# Reshaping a Nanobody Interface on an IS200-like Transposase Domain

The target is a transposase IS200-like domain-containing protein from Bacteria candidate phyla, and the sequence shown may be one domain of it. Transposases of the IS200 family cut and rejoin single-stranded DNA. The binder is a nanobody, a single antibody domain that reaches its target mainly through three variable loops, CDR1 to CDR3. The structures and the binding effects described here are computed predictions; none of them has been measured.

Target sequence: MTQQHFEQQGIFHVTTNAKQKIPWLTWTGVPEILINNLWMTRNLYHAEVYAFCILPDHMHVVLRPGEKGLSRFIQSFKSHSMKDINMLRPPVAESRDSPLQADPISFPLSWQKGFHDEKIETDDQRENVLAYVRCNAWRHGLVNNPNDWSWSSVHFSRMIDPVEIW

Starting nanobody sequence: QVQLQESGGGLVQAGGSLRLSCAGSGRTEGIYAMAWFRQAPGKEREFVSSIFFFFGLTVYRDSVKGRFTIARDNAANAVYLQMNSLKPEDTAVYYCAARDFLTYRLYWGQGTQVTVSS

Predicted starting complex, target first:
């Protein structure tokens, strides 16, 4: 099945990972680029984004992908964001342990190919996934309070769609 | 179909200042980030600074931090590069670039020469 009809109709929880789990997503400046690109991709495809959380080595997004489907949305987001991160944000300093040693993370940076998705079909799934995504940094032990994680959509209400239009 | 025009280059003594400008024209509604690159004779083009319009995020190469400032005119698709404390090593052709999410393109200007004499 090369493209399923229901992929253009519905809401998905998507997880996408940095290649080799290298934790570049939270490097200085990167979360802002990711959030901006997510918003612009939403506008480009007339999609809706209801929640996201950016972790050091992966991110979660809850979205309705719009008329071009989920795969096209995610590929466009990943392509644009990676180009901006690599071209318009120079490499960070090398490891402090060896000034001649290259950063163990090679440039250009990259996303792992593919993504995980789960279609959300019931009200219970909706509430569980929204809670899961909003609290994800707390679940990973990165913060003691979910609201303390800066790169959660709870702090970007103007950059997401209200759940009421779900 | 975005055109970029740089201006403000010239000759300046070391320790001096210049302000480069870049103005975008054409179909500019998709522009969300602009940047400056530079290329000295016999060297590769290198990143200098960028600004992303949404957060006002600014990024600088390490060698220009504290000396150069990139800024956007919110009323226009224009950016400036204020270059202070210029050094002979800053001598290069400076290029403006713009990212457009509608076309997935990076647009380039024609460049403006900056020459810093010792």
């Amino acid at each position: 099945m090369t493209q399923q009809h229901f992929e253009q109709q519905g809401i998905f929880h998507v997880t996408t990972n940095a290649k080799q789990k290298i934790p570049w997503l939270t490097w200085t400046g990167v979360p802002e680029i990711l959030i901006n690109n997510l918003w612009m991709t939403r506008n480009l495809y007339h999609a809706e984004v209801y929640a996201f959380c950016i972790l050091p080595d992966h991110m979660h997004v809850v979205l309705r992908p719009g008329e071009k489907g989920l795969s096209r949305f995610i590929q466009s987001f990943k392509s644009h964001s990676m180009k901006d991160i690599n071209m318009l944000r120079p490499p960070v300093a090398e490891s402090r342990d060896s000034p001649l040693q290259a950063d163990p993370i090679s440039f250009p940076l990259s996303w792992q190919k593919g993504f995980h998705d789960e279609k959300i079909e019931t009200d219970d799934q909706r509430e569980n996934v929204l809670a899961y995504v909003r609290c994800n940094a707390w679940r990973h032990g990165l913060v003691n309070n979910p609201n303390d994680w800066s790169w959660s959509s709870v702090h970007f209400s103007r950059m997401i769609d209200p759940v009421e239009i779900w | 179909q975005v055109q970029l025009q740089e201006s403000g280059g010239g000759l300046v003594q070391a320790g001096g200042s210049l302000r480069l400008s870049c103005a975008g024209s054409g179909r500019t509604e998709g522009i969300y980030a602009m940047a400056w690159f530079r290329q000295a004779p016999g060297k590769e083009r290198e990143f200098v600074s960028s600004i992303f319009f949404f957060f006002g995020l600014t990024v600088y190469r390490d060698s220009v931090k504290g000396r150069f400032t990139i800024a956007r005119d919110n009323a226009a698709n224009a950016v400036y590069l204020q270059m202070n404390s210029l050094k002979p090593e800053d001598t290069a052709v400076y290029y403006c670039a713009a990212r457009d999410f509608l076309t997935y393109r990076l647009y380039w200007g024609q460049g403006t020469q900056v020459t810093v004499s010792s």

Residues in both chains are numbered sequentially along the sequence shown. The site on the target combines helical residues, among them Glu32, Ile33, Asn36, Trp39, Met40, Leu44, His80, Asp84 and Leu88, with loop residues such as Thr28, Gly29, Arg89, Pro90, Glu94, Trp151 and Phe156. It is therefore largely nonpolar, but dotted with acidic groups and exposed backbone.

In the starting model, the binder's CDR2 supplies a run of phenylalanines. Phe52 sits against target Ile33 and Leu88, and Ser50 hydrogen-bonds to the backbone of Leu88. From CDR1, Tyr32 meets Met40 and Asp84; from CDR3, Arg99 forms a salt bridge with Asp84, while Phe101 and Tyr104 cover Met40, Leu44 and His80.

## Round 1: S50M

S50M, within the binding region of the binder, is predicted to disfavor binding to the target, and the starting design remains the running best. Position 50 lies in CDR2, where the serine side chain hydrogen-bonds to the backbone of target Leu88. Methionine cannot make that bond and rests on Met87 instead. Nearby, Phe52 gains Glu32 but loses Leu88. The likely reason for the loss is that a nonpolar side chain leaves a polar backbone group without its partner.

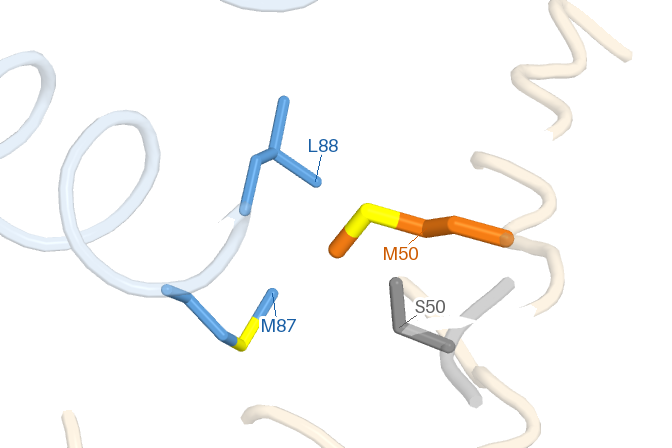
Close-up of S50M near target Met87 and Leu88, with the old side chain in gray, the new one in orange and the target's residues in blue. Each close-up shows one of several predicted models, with close polar atoms joined by dashes; the text follows the consensus of the predictions, so the two can differ.

## Round 2: F52D

It is through F52D that the binder is modified, and its predicted affinity for the target falls sharply; the change is dropped. Phe52, in the middle of CDR2, lies against Ile33 and Leu88 of the target. The model cannot place the aspartate with confidence, so its own contacts remain unknown. A small, charged side chain is presumably a poor replacement for an aromatic ring beside two aliphatic residues.

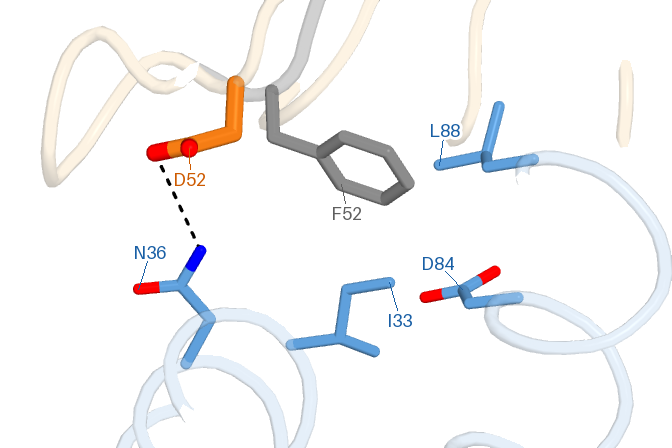
Close-up of F52D, with target Ile33, Asn36, Asp84 and Leu88.

## Round 3: A35L and F55L

What A35L and F55L do together, basically, is reduce predicted binding by a large margin, so neither is kept. Ala35, in CDR1, only grazes target Leu88, and its leucine replacement only grazes Met87. In CDR2, residue 55 leaves Ile35 for Arg158 and Met159. Elsewhere, Tyr32 no longer packs against Asp84, Phe47 leaves Pro90, and Ser50 loses its bond to the Leu88 backbone. The added bulk at position 35 may disturb its surroundings, but the pair cannot be separated.

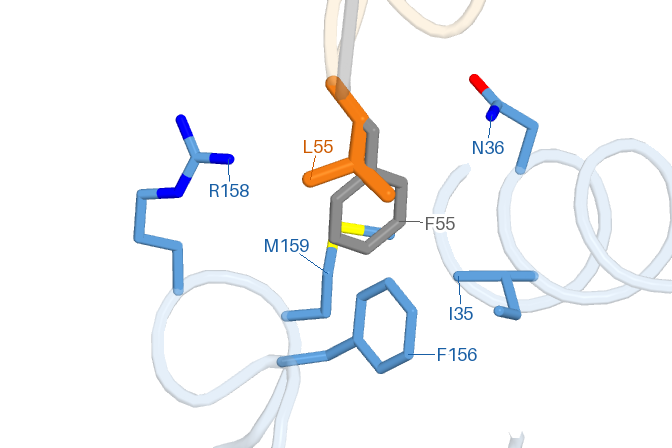
Close-up of F55L, with the old binder laid onto the new pose, near target Ile35, Asn36, Phe156, Arg158 and Met159.

## Round 4: F55M

The predicted effect of F55M on binding is neutral, and the running best stays as it is. Phe55 of CDR2 touches only Ile35 of the target. Methionine keeps that contact, adds Asn36, Phe156 and Met159, and its backbone hydrogen-bonds to Asn36. This longer list brings no predicted benefit, which the contacts do not explain. Methionine is at least a flexible, nonpolar stand-in for the ring.

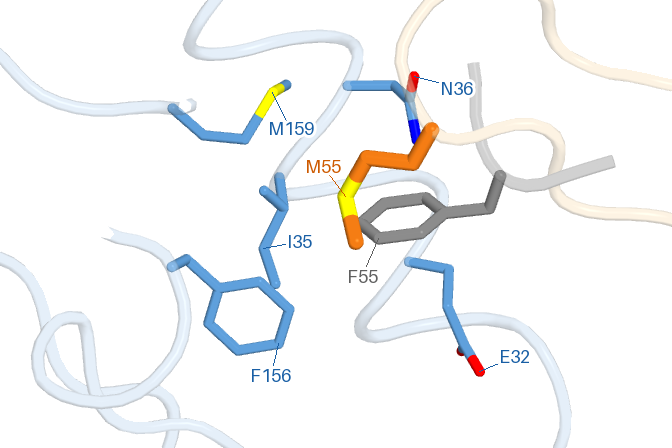
Close-up of F55M, with target Glu32, Ile35, Asn36, Phe156 and Met159.

## Round 5: L57D

My reading of L57D is a probable, plain gain in predicted affinity, and the design carrying it becomes the running best. Leu57, late in CDR2, packs against acidic Glu32. Asp57 instead sits on Thr28, and its side chain hydrogen-bonds to the backbone of Gly29. The whole pose shifts: Tyr32 gives up its packing on Met40 and Asp84 for Glu32, Ile33 and Asn36, while Phe54 leaves Asn36. A polar side chain probably suits this stretch of exposed backbone better than an aliphatic one.

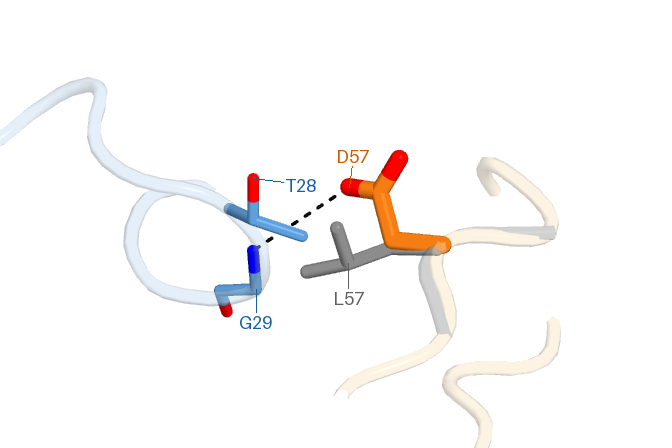
Close-up of L57D, with the old binder laid onto the new pose, near target Thr28 and Gly29.

## Round 6: F53A

Annotation for the binder: F53A is predicted to make it bind the target worse, and Phe53 is retained. In the running best, this CDR2 residue hydrogen-bonds to target Glu32 through its backbone. With alanine that bond disappears and only a slight touch on Glu32 remains, although neighboring Ala33 now packs on Leu88. The large ring may help to hold the loop where its backbone can reach Glu32.

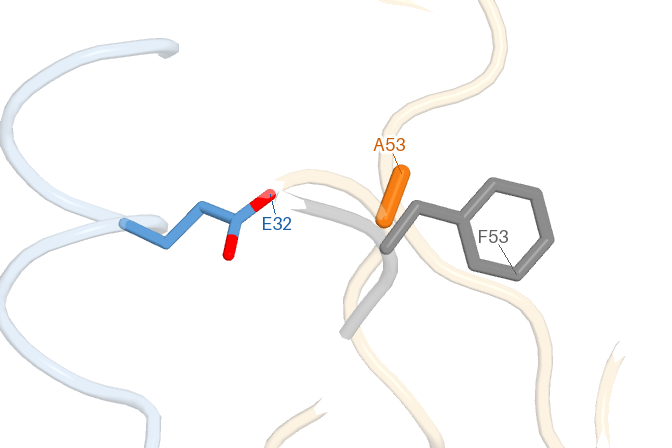
Close-up of F53A beside target Glu32.

## Round 7: D57N

D57N, within the binding region of the binder, is predicted to disfavor binding to the target, so Asp57 stays. Asparagine still rests on Thr28, but its hydrogen bond goes to Glu32 rather than to the Gly29 backbone. Phe53 and Phe55 both lose their backbone hydrogen bonds to Glu32, and Tyr32 stops packing there. Phe47 gains Arg89, and Val59 gains Pro90. Asparagine is close to aspartate in size but has no charge, and the lost Gly29 bond is a plausible part of the cost.

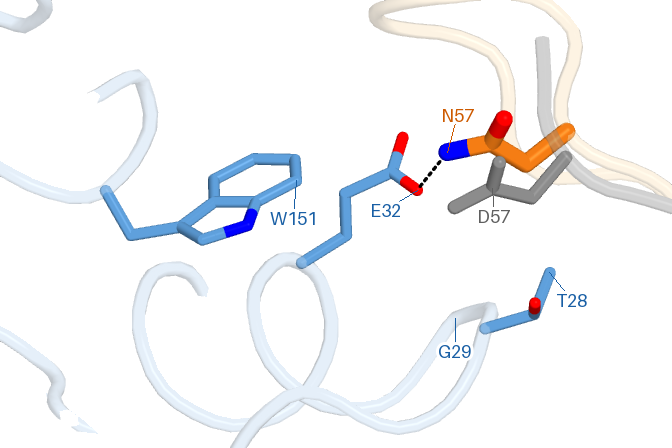
Close-up of D57N, with target Thr28, Gly29, Glu32 and Trp151.

## Round 8: F55M

It is through F55M, now tried alongside Asp57, that the binder is modified, and its predicted affinity for the target holds steady; Phe55 remains in the running best. In the shifted pose, Phe55 packs on Glu32, Trp151 and Phe156, with a backbone hydrogen bond to Glu32. Methionine keeps the bond but packs only on Trp151. Tyr104 gains contact with Leu44, while Asp57 comes close to Glu32, which carries the same charge. These gains and losses may roughly cancel.

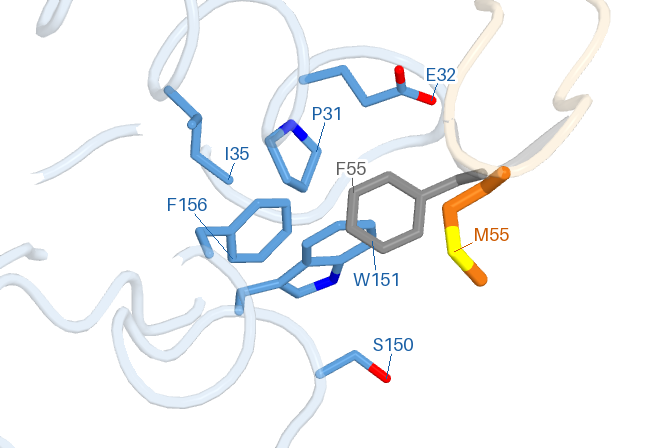
Close-up of F55M, with target Pro31, Glu32, Ile35, Ser150, Trp151 and Phe156.

## Round 9: Y32P and Y104F

What Y32P and Y104F do together, basically, is reduce predicted binding by a large margin, and the running best is unchanged. Tyr32 of CDR1 touches Glu32, Ile33, Asn36 and Leu88 and hydrogen-bonds to Asp84. Proline keeps only Asn36. In CDR3, residue 104 trades Met40 and Asn43 for Met40, Leu44 and His80. Proline is small and lacks a hydroxyl group, so it probably cannot replace the tyrosine, though the pairing leaves the blame unassigned.

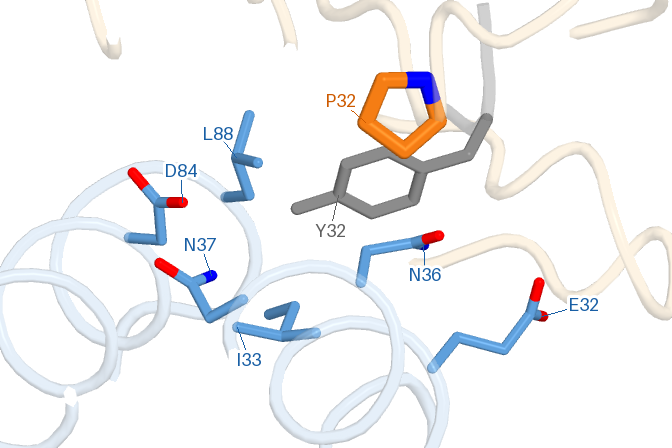
Close-up of Y32P, with target Glu32, Ile33, Asn36, Asn37, Asp84 and Leu88.

## Round 10: Y32P and R99K

The predicted effect of Y32P and R99K on binding is strongly detrimental, and both are set aside. Pro32 again reaches only Asn36. Lys99, in CDR3, preserves the salt bridge to Asp84 but loses the packing that arginine has on Asp84 and Leu88. The pose shifts, taking Phe101 off Trp39 and Met40. Since lysine keeps the positive charge, the missing tyrosine contacts are the likelier source of the loss, but the pair does not prove it.

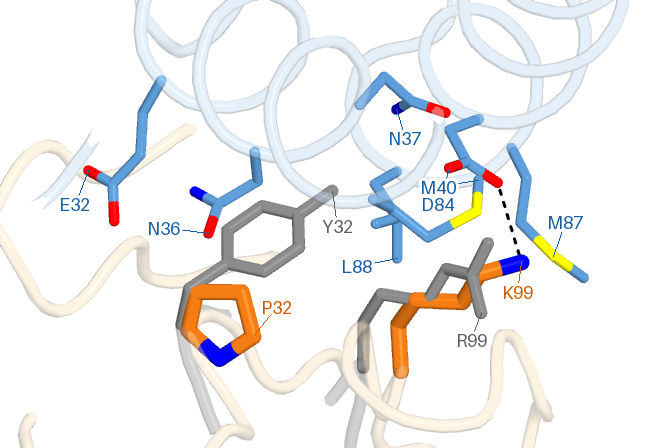
Close-up of Y32P and R99K, with target Glu32, Asn36, Asn37, Met40, Asp84, Met87 and Leu88.

## Round 11: F52L and Y104K

My reading of F52L with Y104K is a probable, large loss in predicted affinity, and the running best stands. Phe52 now covers Gly29, Glu32, Ile33, Leu88 and Arg89, while Tyr104 packs on Met40 and Asn43. Neither replacement can be placed with confidence, so there are no new contacts to compare. Leucine offers less surface than phenylalanine, and lysine brings a charge close to Met40; either could contribute.

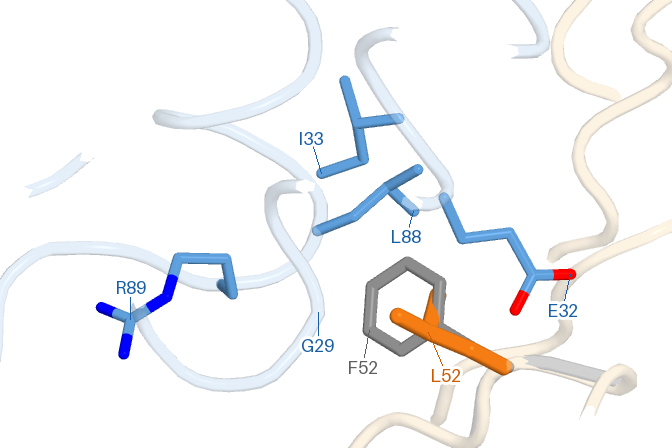
Close-up of F52L, with the variant laid onto the earlier design's pose, near target Gly29, Glu32, Ile33, Leu88 and Arg89.

## Round 12: F52Y and L102A

Annotation for the binder: F52Y and L102A together are predicted to make it bind the target far worse, and neither is carried forward. Tyrosine keeps the aromatic ring at position 52 but adds a hydroxyl group. Leu102, in CDR3, only brushes Trp39 to begin with. The model places neither new side chain reliably. The extra polar group may be unwelcome in a mostly nonpolar contact, but the contacts cannot settle the matter.

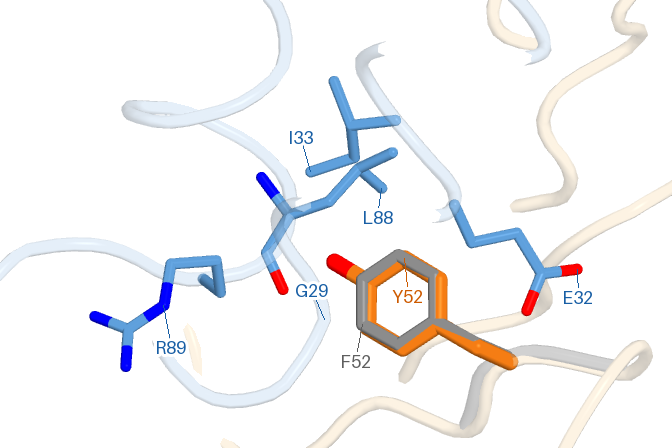
Close-up of F52Y, with the variant laid onto the earlier design's pose, near target Gly29, Glu32, Ile33, Leu88 and Arg89.

## Round 13: Y32K and S50R

Y32K and S50R, within the binding region of the binder, are together predicted to disfavor binding to the target strongly, and the running best keeps Tyr32 and Ser50. These two residues supply hydrogen bonds to Asp84 and to the Leu88 backbone. The positions of the lysine and arginine are too uncertain to interpret. Acidic Glu32 and Asp84 might seem to invite positive charge, yet that does not rescue the pair; arginine's bulk in place of small serine is one possible reason.

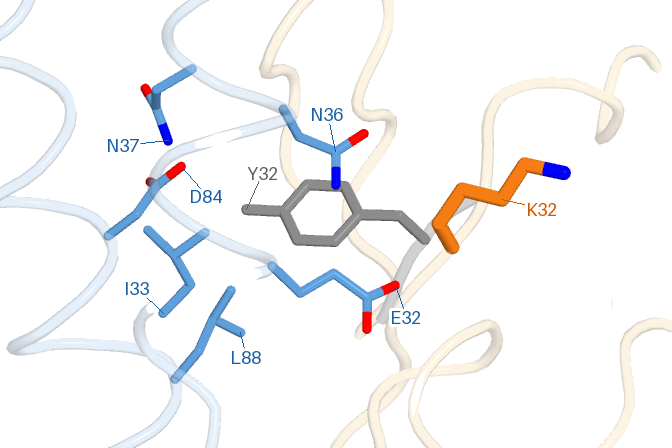
Close-up of Y32K, with the variant laid onto the earlier design's pose, near target Glu32, Ile33, Asn36, Asn37, Asp84 and Leu88.

## Round 14: Y32L and F53Y

It is through Y32L and F53Y that the binder is modified, and its predicted affinity for the target falls sharply; both are rejected. Leu32 keeps Glu32 and Asn36 but loses Ile33, Leu88 and the bond to Asp84. Tyr53 loses the backbone hydrogen bond to Glu32, Asp57 moves close to that same acid, and Phe101 leaves Trp39. Leucine has neither ring nor hydroxyl group, which probably matters, though the two changes remain entangled.

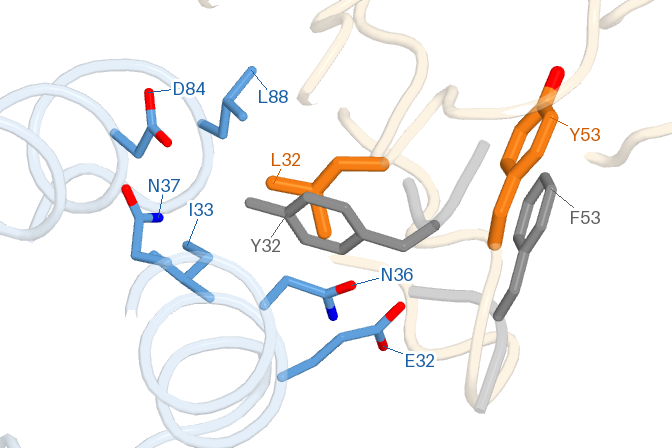
Close-up of Y32L and F53Y, with target Glu32, Ile33, Asn36, Asn37, Asp84 and Leu88.

## Round 15: R99K and Y104F

What R99K and Y104F do together, basically, is boost predicted binding plainly, and both enter the running best. Lys99 retains arginine's packing on Asp84 and Leu88 as well as the salt bridge to Asp84. Phe104 trades Asn43 for Leu44 and His80 while staying on Met40. Tyr32 loses its hydrogen bond to Asp84 and its contact with Leu88. The less polar ring at 104 probably suits Met40 and Leu44, but neither change is tested alone.

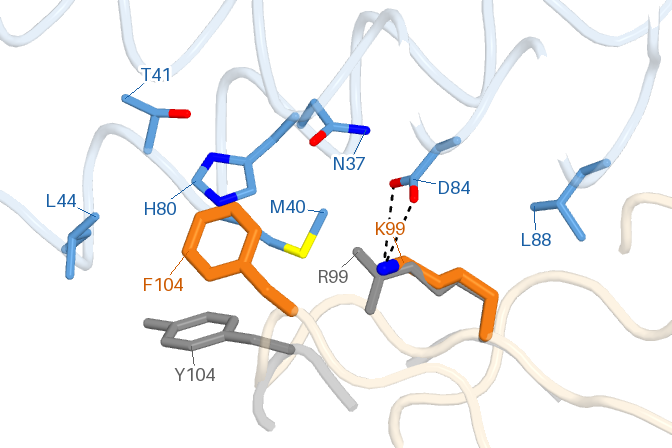
Close-up of Y104F and R99K, with target Asn37, Met40, Thr41, Leu44, His80, Asp84 and Leu88.

## Round 16: F52L

The predicted effect of F52L on binding is strongly detrimental, and Phe52 stays. Here the change stands alone. Leucine holds Gly29 and Ile33 and gains Glu32, but loses Leu88. Tyr32 regains Asp84 and Leu88 while leaving Glu32, Asp57 loses its bond to the Gly29 backbone, and Asp62 leaves Glu94. The smaller, non-aromatic side chain probably fills this central spot less well.

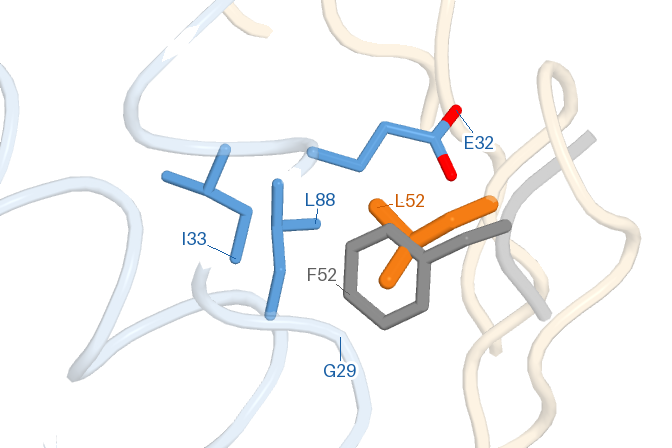
Close-up of F52L, with target Gly29, Glu32, Ile33 and Leu88.

## Round 17: F54V and F101Q

My reading of F54V with F101Q is probably no real difference in predicted affinity, and the running best keeps both phenylalanines. Val54, in CDR2, preserves the backbone hydrogen bond to Glu32 and the packing there, but loses Phe156. Gln101, in CDR3, stays on Trp39 and exchanges packing on Asn36 for a hydrogen bond to it. That polar match may offset some lost nonpolar contact, although opposing effects of the two changes could also be hidden.

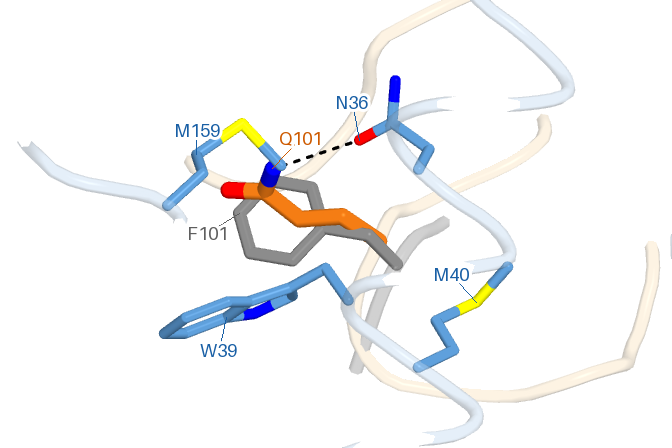
Close-up of F101Q, with target Asn36, Trp39, Met40 and Met159.

## Round 18: D100Y

Annotation for the binder: D100Y is predicted to make it bind the target far worse, and Asp100 remains. This CDR3 residue hardly meets the target either way, brushing Met40 as aspartate and Asn36 as tyrosine. Around it, Phe101 gains Met159, Asp57 loses its hydrogen bond to the Gly29 backbone, and Lys99 no longer packs on Asp84. The large aromatic side chain may disturb its neighbors, but the contacts do not fully explain so large a drop.

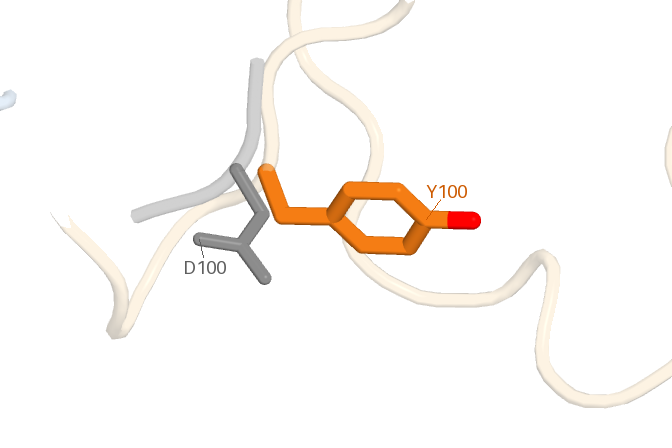
Close-up of D100Y, where no target residue is close enough to be drawn.

## The Final Design and What the Target Favors

The overall best design carries L57D, R99K and Y104F, and is predicted to bind far better than the starting nanobody.

Final nanobody sequence: QVQLQESGGGLVQAGGSLRLSCAGSGRTEGIYAMAWFRQAPGKEREFVSSIFFFFGDTVYRDSVKGRFTIARDNAANAVYLQMNSLKPEDTAVYYCAAKDFLTFRLYWGQGTQVTVSS

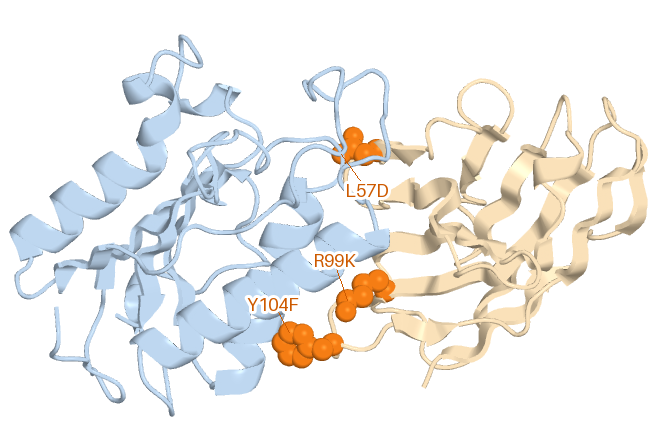
The whole final complex, with the target in pale blue, the binder in pale orange and the side chains that differ from the start as orange spheres.

The predictions favor a binder that puts an aromatic, nonpolar side chain at position 52, against Gly29, Ile33 and Leu88 of the target. Phenylalanine outranks aspartate and leucine there, each tested alone; tyrosine also fails, but only alongside L102A. Position 57 favors aspartate, which reaches the Gly29 backbone, over both leucine and asparagine. Position 50 favors a small, polar serine for the Leu88 backbone: methionine is worse, and arginine fails in a pair.

Tyr32 appears valuable, since proline, lysine and leucine all accompany large losses, though always with a second change. Phe53 is better than alanine, and tyrosine there is tested only beside Y32L. In CDR3, a positive charge at 99 answers Asp84, and lysine with Phe104 is the favored combination, the latter lying over Met40, Leu44 and His80.

Some positions look more forgiving. Methionine matches phenylalanine at 55 in two backgrounds, while leucine there fails only together with A35L. Valine at 54 and glutamine at 101 are tolerated as a pair. What the predictions advise against is a charge or lost bulk at 52, a nonpolar side chain at 50, and tyrosine at 100, even though that last residue barely meets the target.